# Designing a minibinder against a bacterial polyketide cyclase

The target is a bacterial polyketide cyclase.

Target sequence: MIKSNRKASFPYPIDQVWKLVTDLSNQTWRSDLDRFEKVDESHFIEYTKEGIQTDFKVTKADLYKVWKLEFKNKNIQGTWIGTFQYQDGQTILDFTENVTVKNTLLKPFVWFYLRKQQKQYFRDLEKALCYLSV

Starting minibinder: QEQFTEAQLERILRRFAELMMELFADDDDDDDEEDEVFGKFIRFLVRYYDGGNDEELLEEGEEILEELEALAERRRNQ

Co-folded model of the target and the binder:
Amino acid sequence: MIKSNRKASFPYPIDQVWKLVTDLSNQTWRSDLDRFEKVDESHFIEYTKEGIQTDFKVTKADLYKVWKLEFKNKNIQGTWIGTFQYQDGQTILDFTENVTVKNTLLKPFVWFYLRKQQKQYFRDLEKALCYLSV
Amino acid sequence: QEQFTEAQLERILRRFAELMMELFADDDDDDDEEDEVFGKFIRFLVRYYDGGNDEELLEEGEEILEELEALAERRRNQ
């Protein structure tokens, strides 16, 4: 099992941050996605620009506190947990992924992939928040 | 229904992992060349696991490793 965690603070209201993260009808702010497909209120599919297709299930949505997903594709399965806090004008996000890799030779690759993806996610999120705050 | 062998894939994956450990050991700023090569390797893996594993795909994997080796060598000289 591979764990990847990234924590960051954003000087934006928690409702704006939550909406961008959890809006299953609009994830166009994500630069790594080719397509985002909402299947129903708790199920969606992400298609990356590199061709990775991943099925997601929303398992917890505690407004402004916790957003929890389970996911799987051909090579991996895992959980994604985001916790949200608002303190001193900052929205604090703590994102954790726990991933089981089917082919153990892919473990180092998946570890680097998750770290790069989380970093890009936070960069995209900050850009989207900045744009909305005009 | 032609496939390159599991031994060939394992060699590519092991070498890729070694080079990645060298290039991405710390949490540096983005390097566009490294990100581009990493993206190529993602697409290589996607094609492999989608059932495309002919000799042309194997050659592509080897070419990506050569690119990554060149980046690692430049990193050592910095």

Every structure and outcome here is a computed prediction, and no binding has been measured.

## 1. Phe16Met/Phe38Tyr

The binder's Phe16, in helix 1, touches target Phe109, while Phe38, in helix 2, sits among target Phe109, Phe112, Tyr113 and Lys116. What happens when the first loses its ring and the second gains a hydroxyl?

Prediction: Predicted affinity decreases sharply, so the starting design remains the parent, the one that receives the next mutations. No reliable binding arrangement emerges. Disturbed aromatic packing around target Phe109 is a plausible cause, but neither mutation can be singled out.

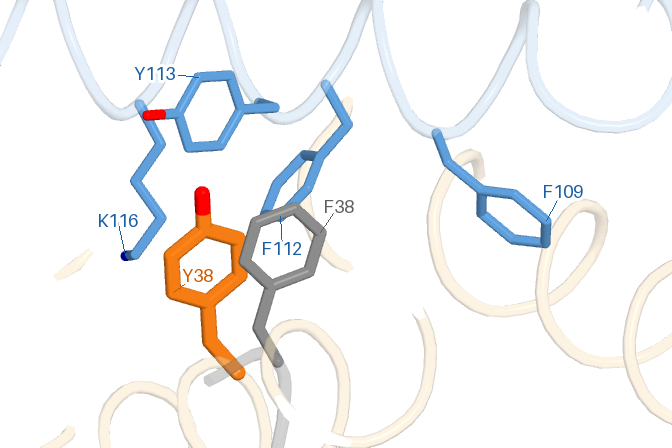
Phe38Tyr, with the old side chain in gray, the new one in orange, and target Phe109, Phe112, Tyr113 and Lys116 in blue. Each close-up shows one of several predicted models, with close polar atoms joined by dashes; a bond that most other predictions lack is treated as absent in the text.

## 2. Arg43Lys/Tyr49His

In binder helix 2, Arg43 rests against target Glu50. Tyr49 touches target Asn75 and Leu106, hydrogen-bonds to Asn103 and has a backbone hydrogen bond with Lys74. Can two smaller relatives do these jobs?

Prediction: The design is predicted to bind worse, and the parent stays. Lys43 still meets target Glu50, but His49 keeps only a hydrogen bond to target Asn75. The shorter ring probably cannot cover the tyrosine's mixed polar and nonpolar site.

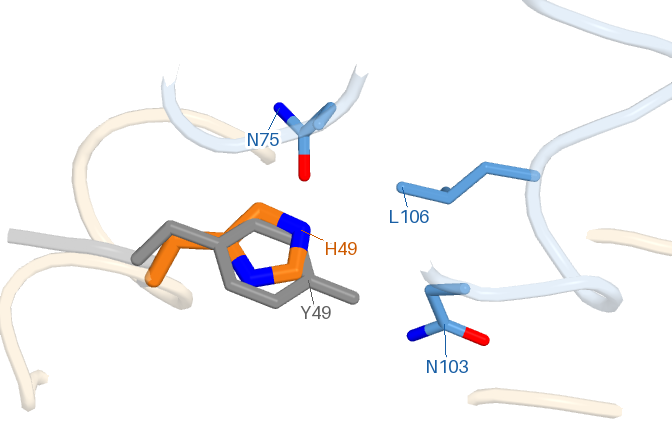
Tyr49His beside target Asn75, Asn103 and Leu106.

## 3. Phe24Tyr/Gly39Ser

Phe24, in the binder's loop after helix 1, lies against target Phe112, and Gly39 in helix 2 hardly reaches target Glu50. What does a hydroxyl at each position do?

Prediction: This design is predicted to bind better and becomes the parent. Tyr24 keeps target Phe112 and adds Lys116, while Ser39 touches and hydrogen-bonds to target Glu50. Either gain may outweigh the loss of binder Asp27's salt bridge with target Arg115.

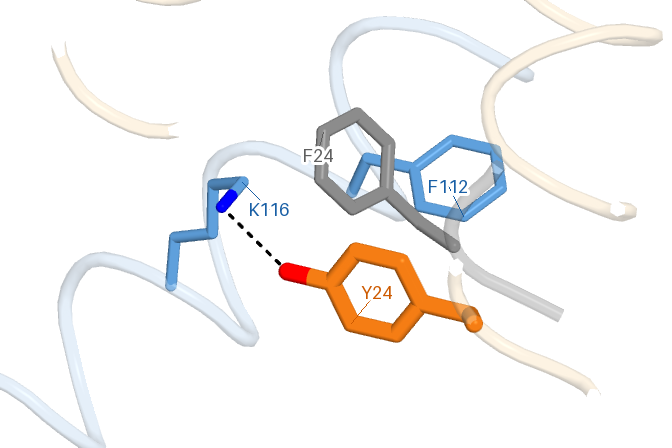
Phe24Tyr with target Phe112 and Lys116.

## 4. Leu13Ile/Asp28Trp

Binder Leu13, in helix 1, contacts target Leu105 and Leu106, and the loop's Asp28 only grazes target Lys119. How does the design fare with a reshaped side chain at 13 and a large ring at 28?

Prediction: Predicted affinity decreases, and both mutations are dropped. Trp28 reaches target Phe112, Lys116 and Lys119, but Ile13 trades target Leu106 for Phe109, and binder Ile42 loses target Phe109 and Tyr113. The new loop contacts may come at the expense of helix packing.

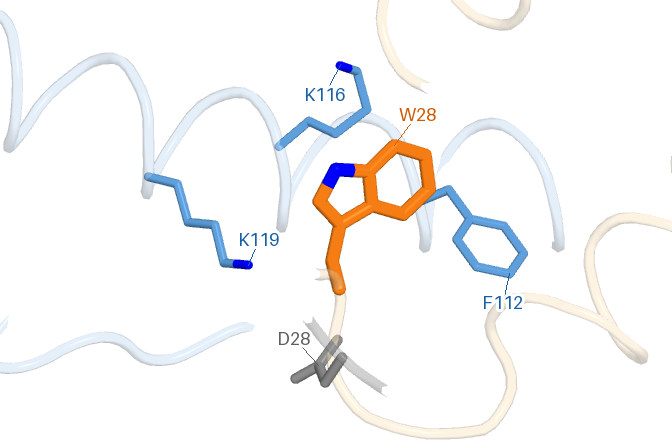
Asp28Trp near target Phe112, Lys116 and Lys119, with the old binder laid onto the new pose.

## 5. Ala17Val/Met21Gln

Along binder helix 1, Ala17 touches target Pro108 and Met21 touches target Phe112. What follows from making one bulkier and the other more polar?

Prediction: Predicted affinity increases, and both mutations pass into the new parent. Val17 spans target Pro108 and Phe109, and Gln21 still lies against target Phe112. Valine's extra methyl groups plausibly fill space that alanine leaves open, though glutamine may also contribute.

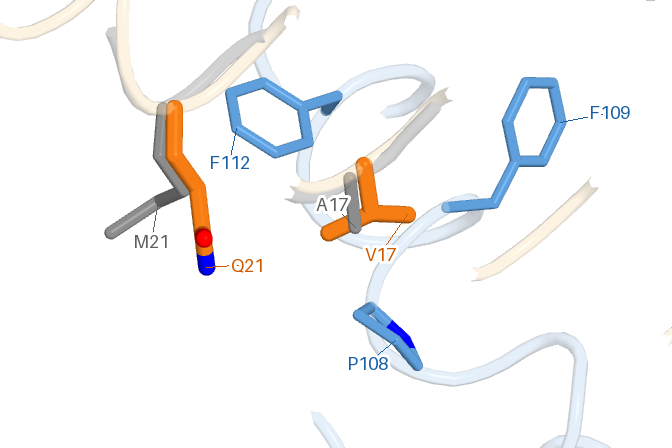
Ala17Val/Met21Gln with target Pro108, Phe109 and Phe112.

## 6. Met20Phe/Asp35Asn

Binder Met20, in helix 1, contacts target Phe112, and Asp35, in helix 2, forms a salt bridge with target Lys116. What is the net effect of adding a ring and removing a charge?

Prediction: The design is predicted to bind better and takes over as parent. Phe20 meets target Phe112 and Lys116, and Asn35 holds that lysine by a hydrogen bond. In the binder's loop, Ala25 gains a backbone hydrogen bond with target Lys119, and Asp26 a salt bridge with target Arg115, so some of the benefit may be indirect.

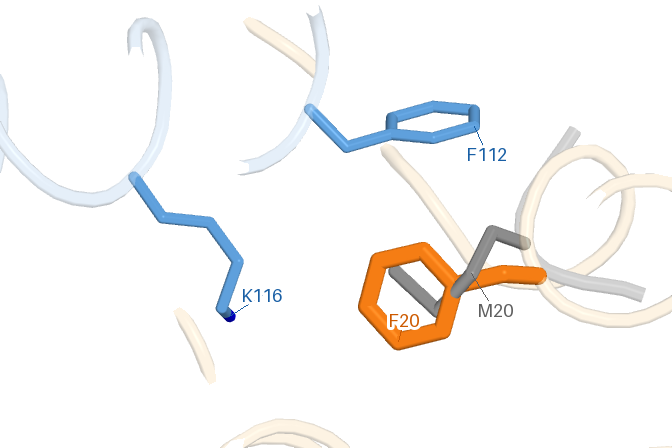
Met20Phe next to target Phe112 and Lys116.

## 7. Phe16Leu/Asp50Asn

Binder Phe16 leans on target Phe109, and Asp50, in helix 2, pairs with the charge of target Lys74. Will a leucine and a neutral amide serve here?

Prediction: A large decrease in predicted affinity leaves the parent in place. Asn50 still hydrogen-bonds to target Lys74, but Leu16 has no lasting contact. The binder shifts, and its Glu10 and Leu13 leave target Leu105. The ring, the salt bridge or both may help set its position.

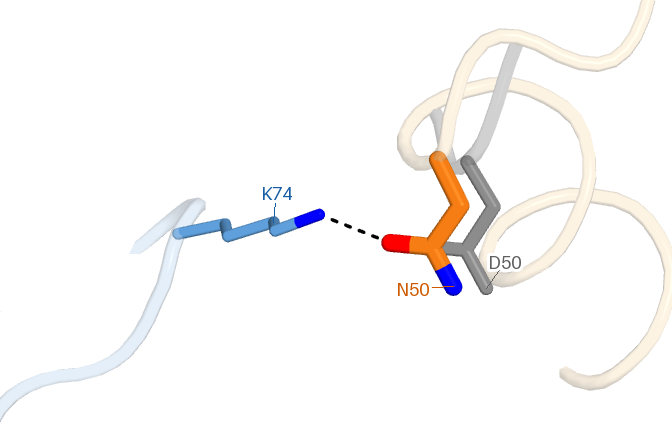
Asp50Asn beside target Lys74.

## 8. Asp26Trp/Asp29Tyr

In the binder's acidic loop, Asp26 forms a salt bridge with target Arg115, and Asp29 brushes target Arg123. What if both become aromatic?

Prediction: This design is predicted to bind much worse and is set aside. Trp26 finds no stable partner, Tyr29 only skims target Lys119, and binder Ala25 loses its hydrogen bond to that lysine. Acidic side chains likely suit this positively charged patch better than large rings do.

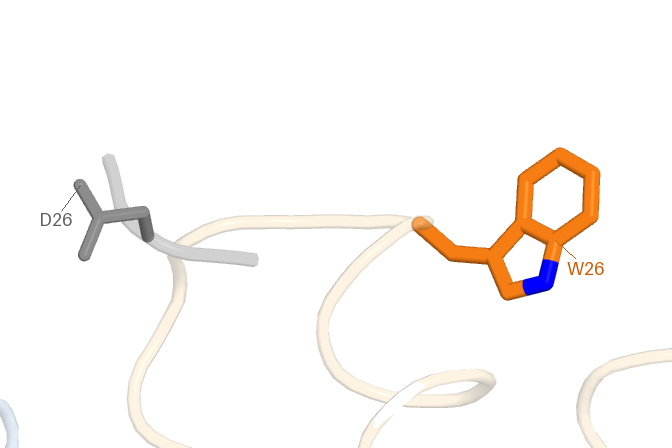
Asp26Trp, with the old binder laid onto the new pose and no target residue close enough to draw.

## 9. Val37Ala/Tyr49Thr

Binder Val37, in helix 2, makes no consistent contact with the target. In this parent, Tyr49 hydrogen-bonds to target Asn103 and lies against Leu106. What does shrinking both do?

Prediction: Predicted affinity decreases greatly, so the parent is kept. Ala37 remains off the interface, and Thr49 touches only target Asn75. Farther away, binder Phe20 loses target Phe112 and Lys116. Threonine seems too short to replace tyrosine, although Ala37 could affect the binder's own fold.

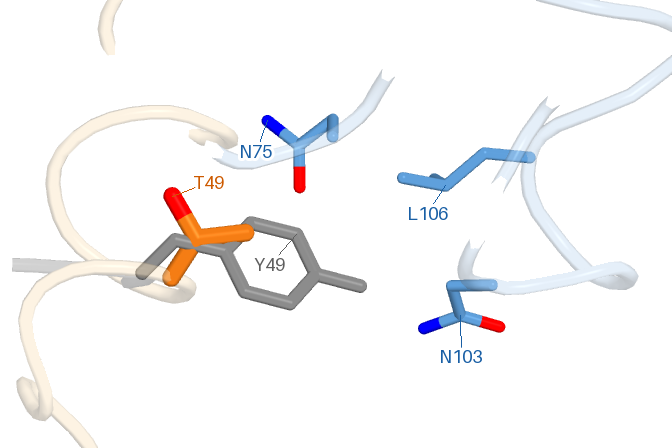
Tyr49Thr with target Asn75, Asn103 and Leu106.

## 10. Tyr49Thr/Glu63Arg

Binder Tyr49, the partner of target Asn103 and Leu106, again becomes threonine, now with a charge reversal at Glu63, which sits off the interface in helix 3. Does a different companion change the answer?

Prediction: Again the design is predicted to bind much worse and is discarded. Thr49 reaches only target Asn75, and Arg63 does not engage the target. Suspicion falls on the shared threonine, though it has not been tested alone.

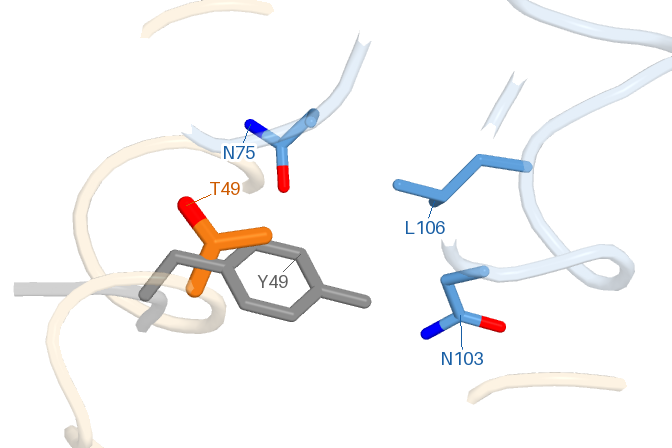
Tyr49Thr in this design, near target Asn75, Asn103 and Leu106.

## 11. Phe20Asp/Asp28Asn

Binder Phe20 lies against target Phe112 and Lys116, and Asp28 has a backbone hydrogen bond with target Lys119. What happens when a negative charge moves from the loop to position 20, near a target lysine?

Prediction: There is a steep decrease in predicted affinity, and the parent stands. Asp20 scarcely reaches the ring's former partners, Asn28 disengages, and binder Ala25 and Asp26 lose their polar links. Placing a carboxylate beside target Phe112 probably costs more than the nearby lysine repays.

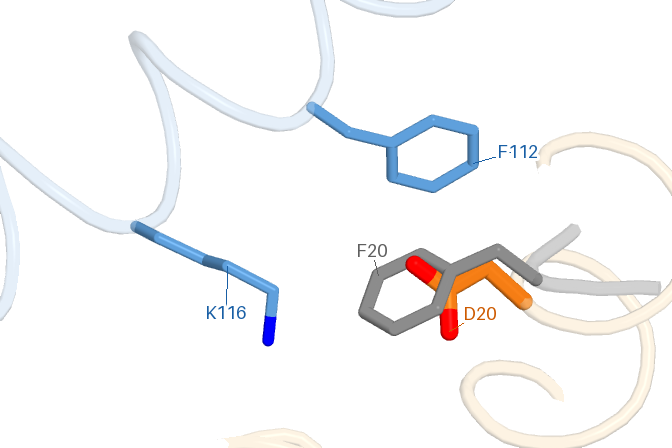
Phe20Asp with target Phe112 and Lys116.

## 12. Tyr24Phe/Tyr49Thr

Binder Tyr24 now nestles among target Trp111, Phe112, Arg115 and Lys119, while Tyr49 spans target Asn103 and Leu106. How does restoring phenylalanine at 24 combine with threonine at 49?

Prediction: The combination is predicted to bind far worse and is not kept. Phe24 touches target Phe112 and has a backbone hydrogen bond with Arg115, but loses Trp111 and Lys119. Thr49 reaches target Asn75 and Leu106 without bonding to Asn103. Since Thr49 also accompanies other large losses, the value of the hydroxyl at 24 remains uncertain.

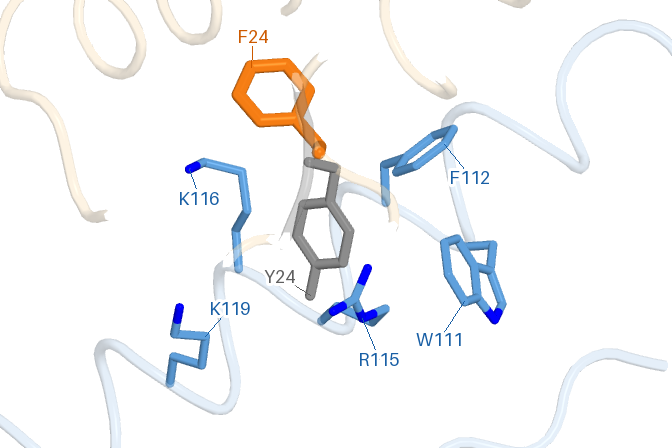
Tyr24Phe among target Trp111, Phe112, Arg115, Lys116 and Lys119.

## 13. Phe20Met/Ser39Lys

Binder Phe20 contacts target Phe112 and Lys116, and Ser39 hydrogen-bonds to target Glu50. What comes of bringing back methionine and placing a positive charge by that glutamate?

Prediction: Predicted affinity is about unchanged, and the parent is retained. Met20 keeps target Phe112, and Lys39 rests against target Glu50 without a salt bridge. Several polar links from the binder's loop disappear, so the contacts do not readily explain the tie. Methionine may be adequate at 20, or the mutations may offset each other.

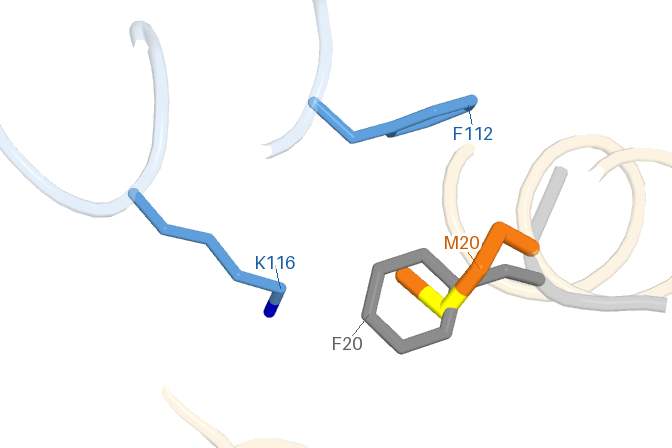
Phe20Met beside target Phe112 and Lys116.

## 14. Val17Asp/Ile42Phe

Binder Val17 covers target Pro108 and Phe109, and Ile42, in helix 2, fits among target Glu50, Ile52, Phe109 and Tyr113. How do these sites respond to a charge and a larger side chain?

Prediction: The design is predicted to bind much worse, and neither mutation is kept. The complex is too uncertain for its contacts to be read. Aspartate would face a nonpolar surface and phenylalanine might overfill its site, so either could be responsible.

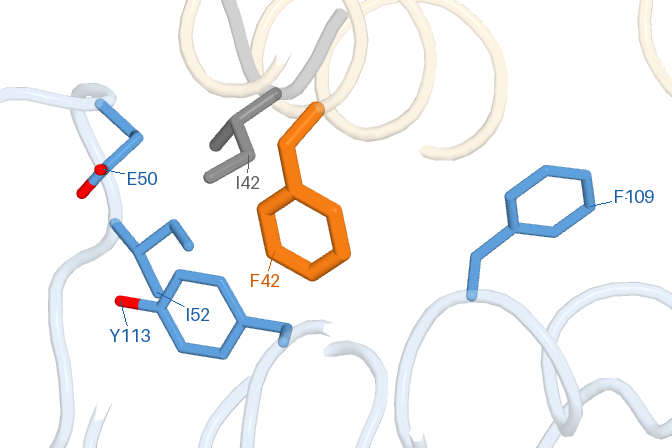
Ile42Phe with target Glu50, Ile52, Phe109 and Tyr113.

## 15. Phe16Leu/Tyr49Lys

The binder's Phe16 meets target Phe109, and its Tyr49 meets target Asn103 and Leu106. Can a branched hydrocarbon and a long, charged chain stand in for these rings?

Prediction: Predicted affinity decreases markedly, leaving the parent as it is. Leu16 again lacks a lasting contact, and Lys49 only brushes target Asn75 and Asn103. Binder Leu13 and Val17 also lose target Phe109. Both sites appear to favor a broad aromatic side chain.

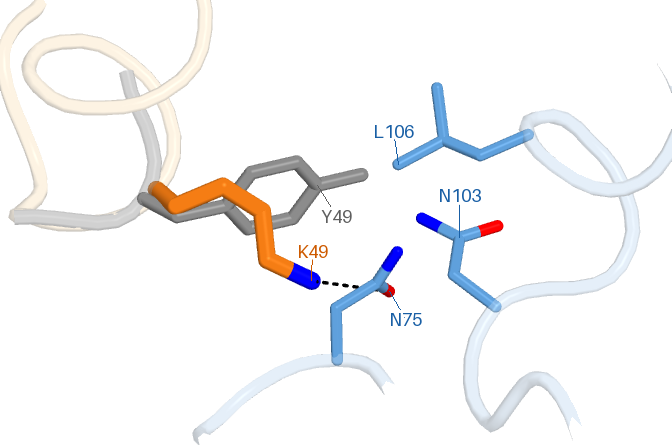
Tyr49Lys near target Asn75, Asn103 and Leu106.

## 16. Glu10Ile/Phe38Tyr

Binder Glu10, in helix 1, touches target Leu105, and Phe38 is surrounded by target Phe109, Phe112, Tyr113 and Lys116. What if the first becomes nonpolar and the second able to hydrogen-bond?

Prediction: This design is predicted to bind far worse and is dropped. Ile10 keeps target Leu105, while Tyr38 retains its neighbors and hydrogen-bonds to the backbone of target Phe109 and Tyr113. Yet binder Leu13 and Val17 lose target Phe109. Accommodating the hydroxyl, or the isoleucine, may unseat helix 1.

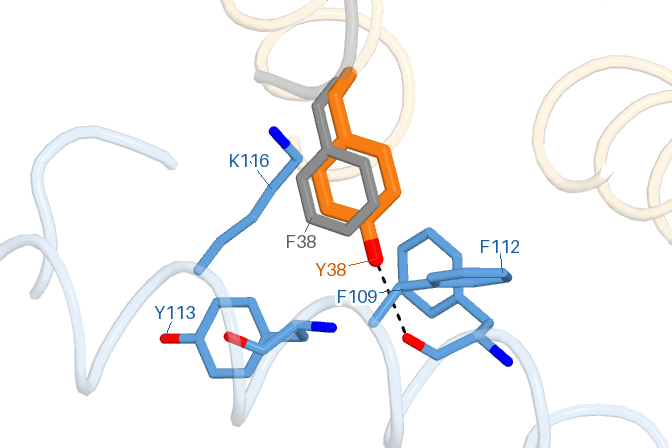
Phe38Tyr among target Phe109, Phe112, Tyr113 and Lys116.

## 17. Leu13Met/Phe38Met

Binder Leu13 touches target Leu105, Leu106 and Phe109, and Phe38 adjoins target Phe109, Phe112, Tyr113 and Lys116. Can flexible methionines fill both sites?

Prediction: Predicted affinity decreases by a wide margin, and the parent carries on. Met13 preserves the leucine's contacts, but Met38 holds only target Phe109. The missing ring is the likelier cause, since a slender chain offers less surface to the surrounding aromatic residues.

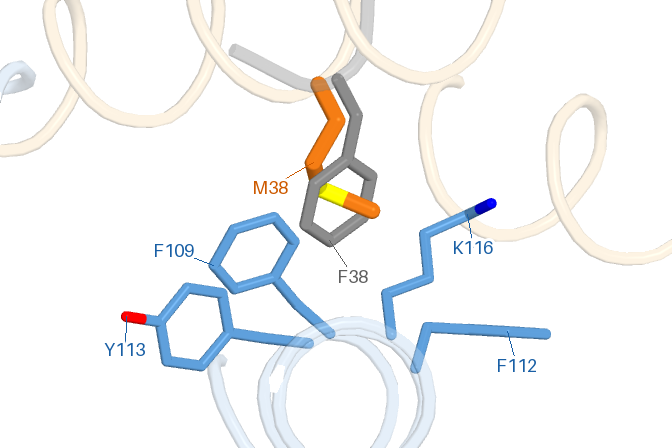
Phe38Met with target Phe109, Phe112, Tyr113 and Lys116.

## 18. Ile42Asn/Val46Asn

On binder helix 2, Ile42 contacts target Glu50, Ile52, Phe109 and Tyr113, and Val46 rests on target Gly51. What do polar amides do on this face?

Prediction: With them, the design is predicted to bind much worse, so they are not carried forward. Asn42 loses target Ile52 but keeps its other neighbors, and Asn46 hydrogen-bonds to the backbone of target Gly51. That bond probably cannot repay the cost of stripping water from the amides, and asparagine also tends to weaken helices.

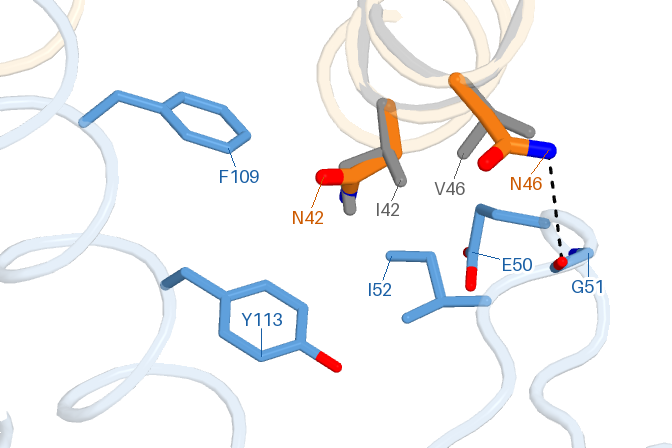
Ile42Asn/Val46Asn with target Glu50, Gly51, Ile52, Phe109 and Tyr113.

## 19. Asp28Glu/Asp30Glu

In the binder's loop, Asp28 has a backbone hydrogen bond with target Lys119, and Asp30 forms salt bridges with target Lys116 and Lys119. Does an extra methylene in each matter when the charges stay the same?

Prediction: Predicted affinity decreases sharply, and the parent remains. Both glutamates make only glancing contact, and binder Ala25 and Asp26 lose their links to target Lys119 and Arg115. The loop's shape may depend on the shorter aspartate at one or both positions.

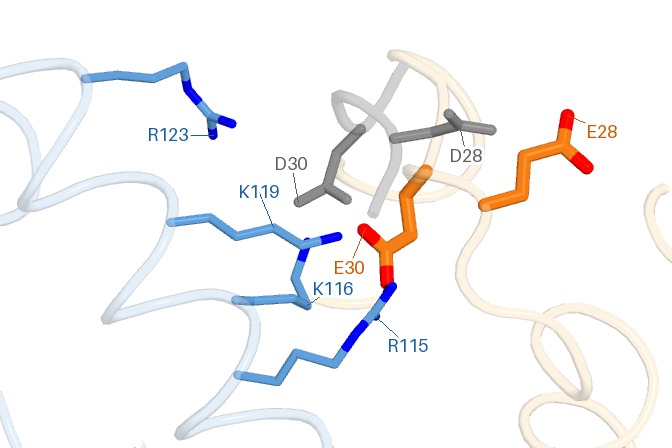
Asp28Glu/Asp30Glu near target Arg115, Lys116, Lys119 and Arg123.

## What does this target want from a binder?

The best is design 6, which carries Ala17Val/Met20Phe/Met21Gln/Phe24Tyr/Asp35Asn/Gly39Ser and is predicted to bind far better than the starting design, with a confidently modelled interface.

Final sequence: QEQFTEAQLERILRRFVELFQELYADDDDDDDEENEVFSKFIRFLVRYYDGGNDEELLEEGEEILEELEALAERRRNQ

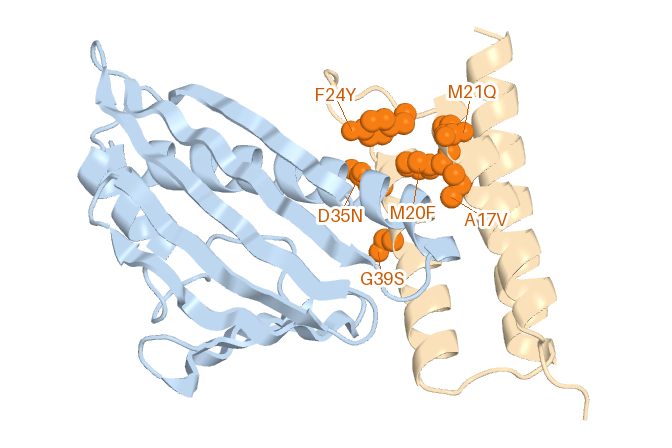
The final complex, with the target in pale blue, the binder in pale orange and side chains that differ from the start as orange spheres.

Because the mutations come in pairs, preferences at single positions are inferences. The predictions favor a nonpolar binder face over target Leu105, Leu106, Pro108, Phe109, Phe112 and Tyr113. On the binder, that means phenylalanine at 16 and 38, aliphatic side chains at 13, 17, 42 and 46, and phenylalanine or perhaps methionine at 20. Binder Phe41 and Leu45 also belong to this face but are untested.

At the edges, the predictions favor binder Tyr49 for target Asn103 and Leu106, and Tyr24 for target Trp111 and Phe112. Binder Asn35, Ser39 and Asp50 supply polar partners for target Lys116, Glu50 and Lys74, respectively. Aspartates at binder positions 26, 28 and 30 suit the basic patch of target Arg115, Lys116 and Lys119.

The predictions argue against putting charges or amides in the middle of the nonpolar face, replacing the binder's rings at 16, 38 and 49, and enlarging its loop aspartates. New contacts and hydrogen bonds can accompany lower predicted affinity, so each must be weighed against what is lost elsewhere.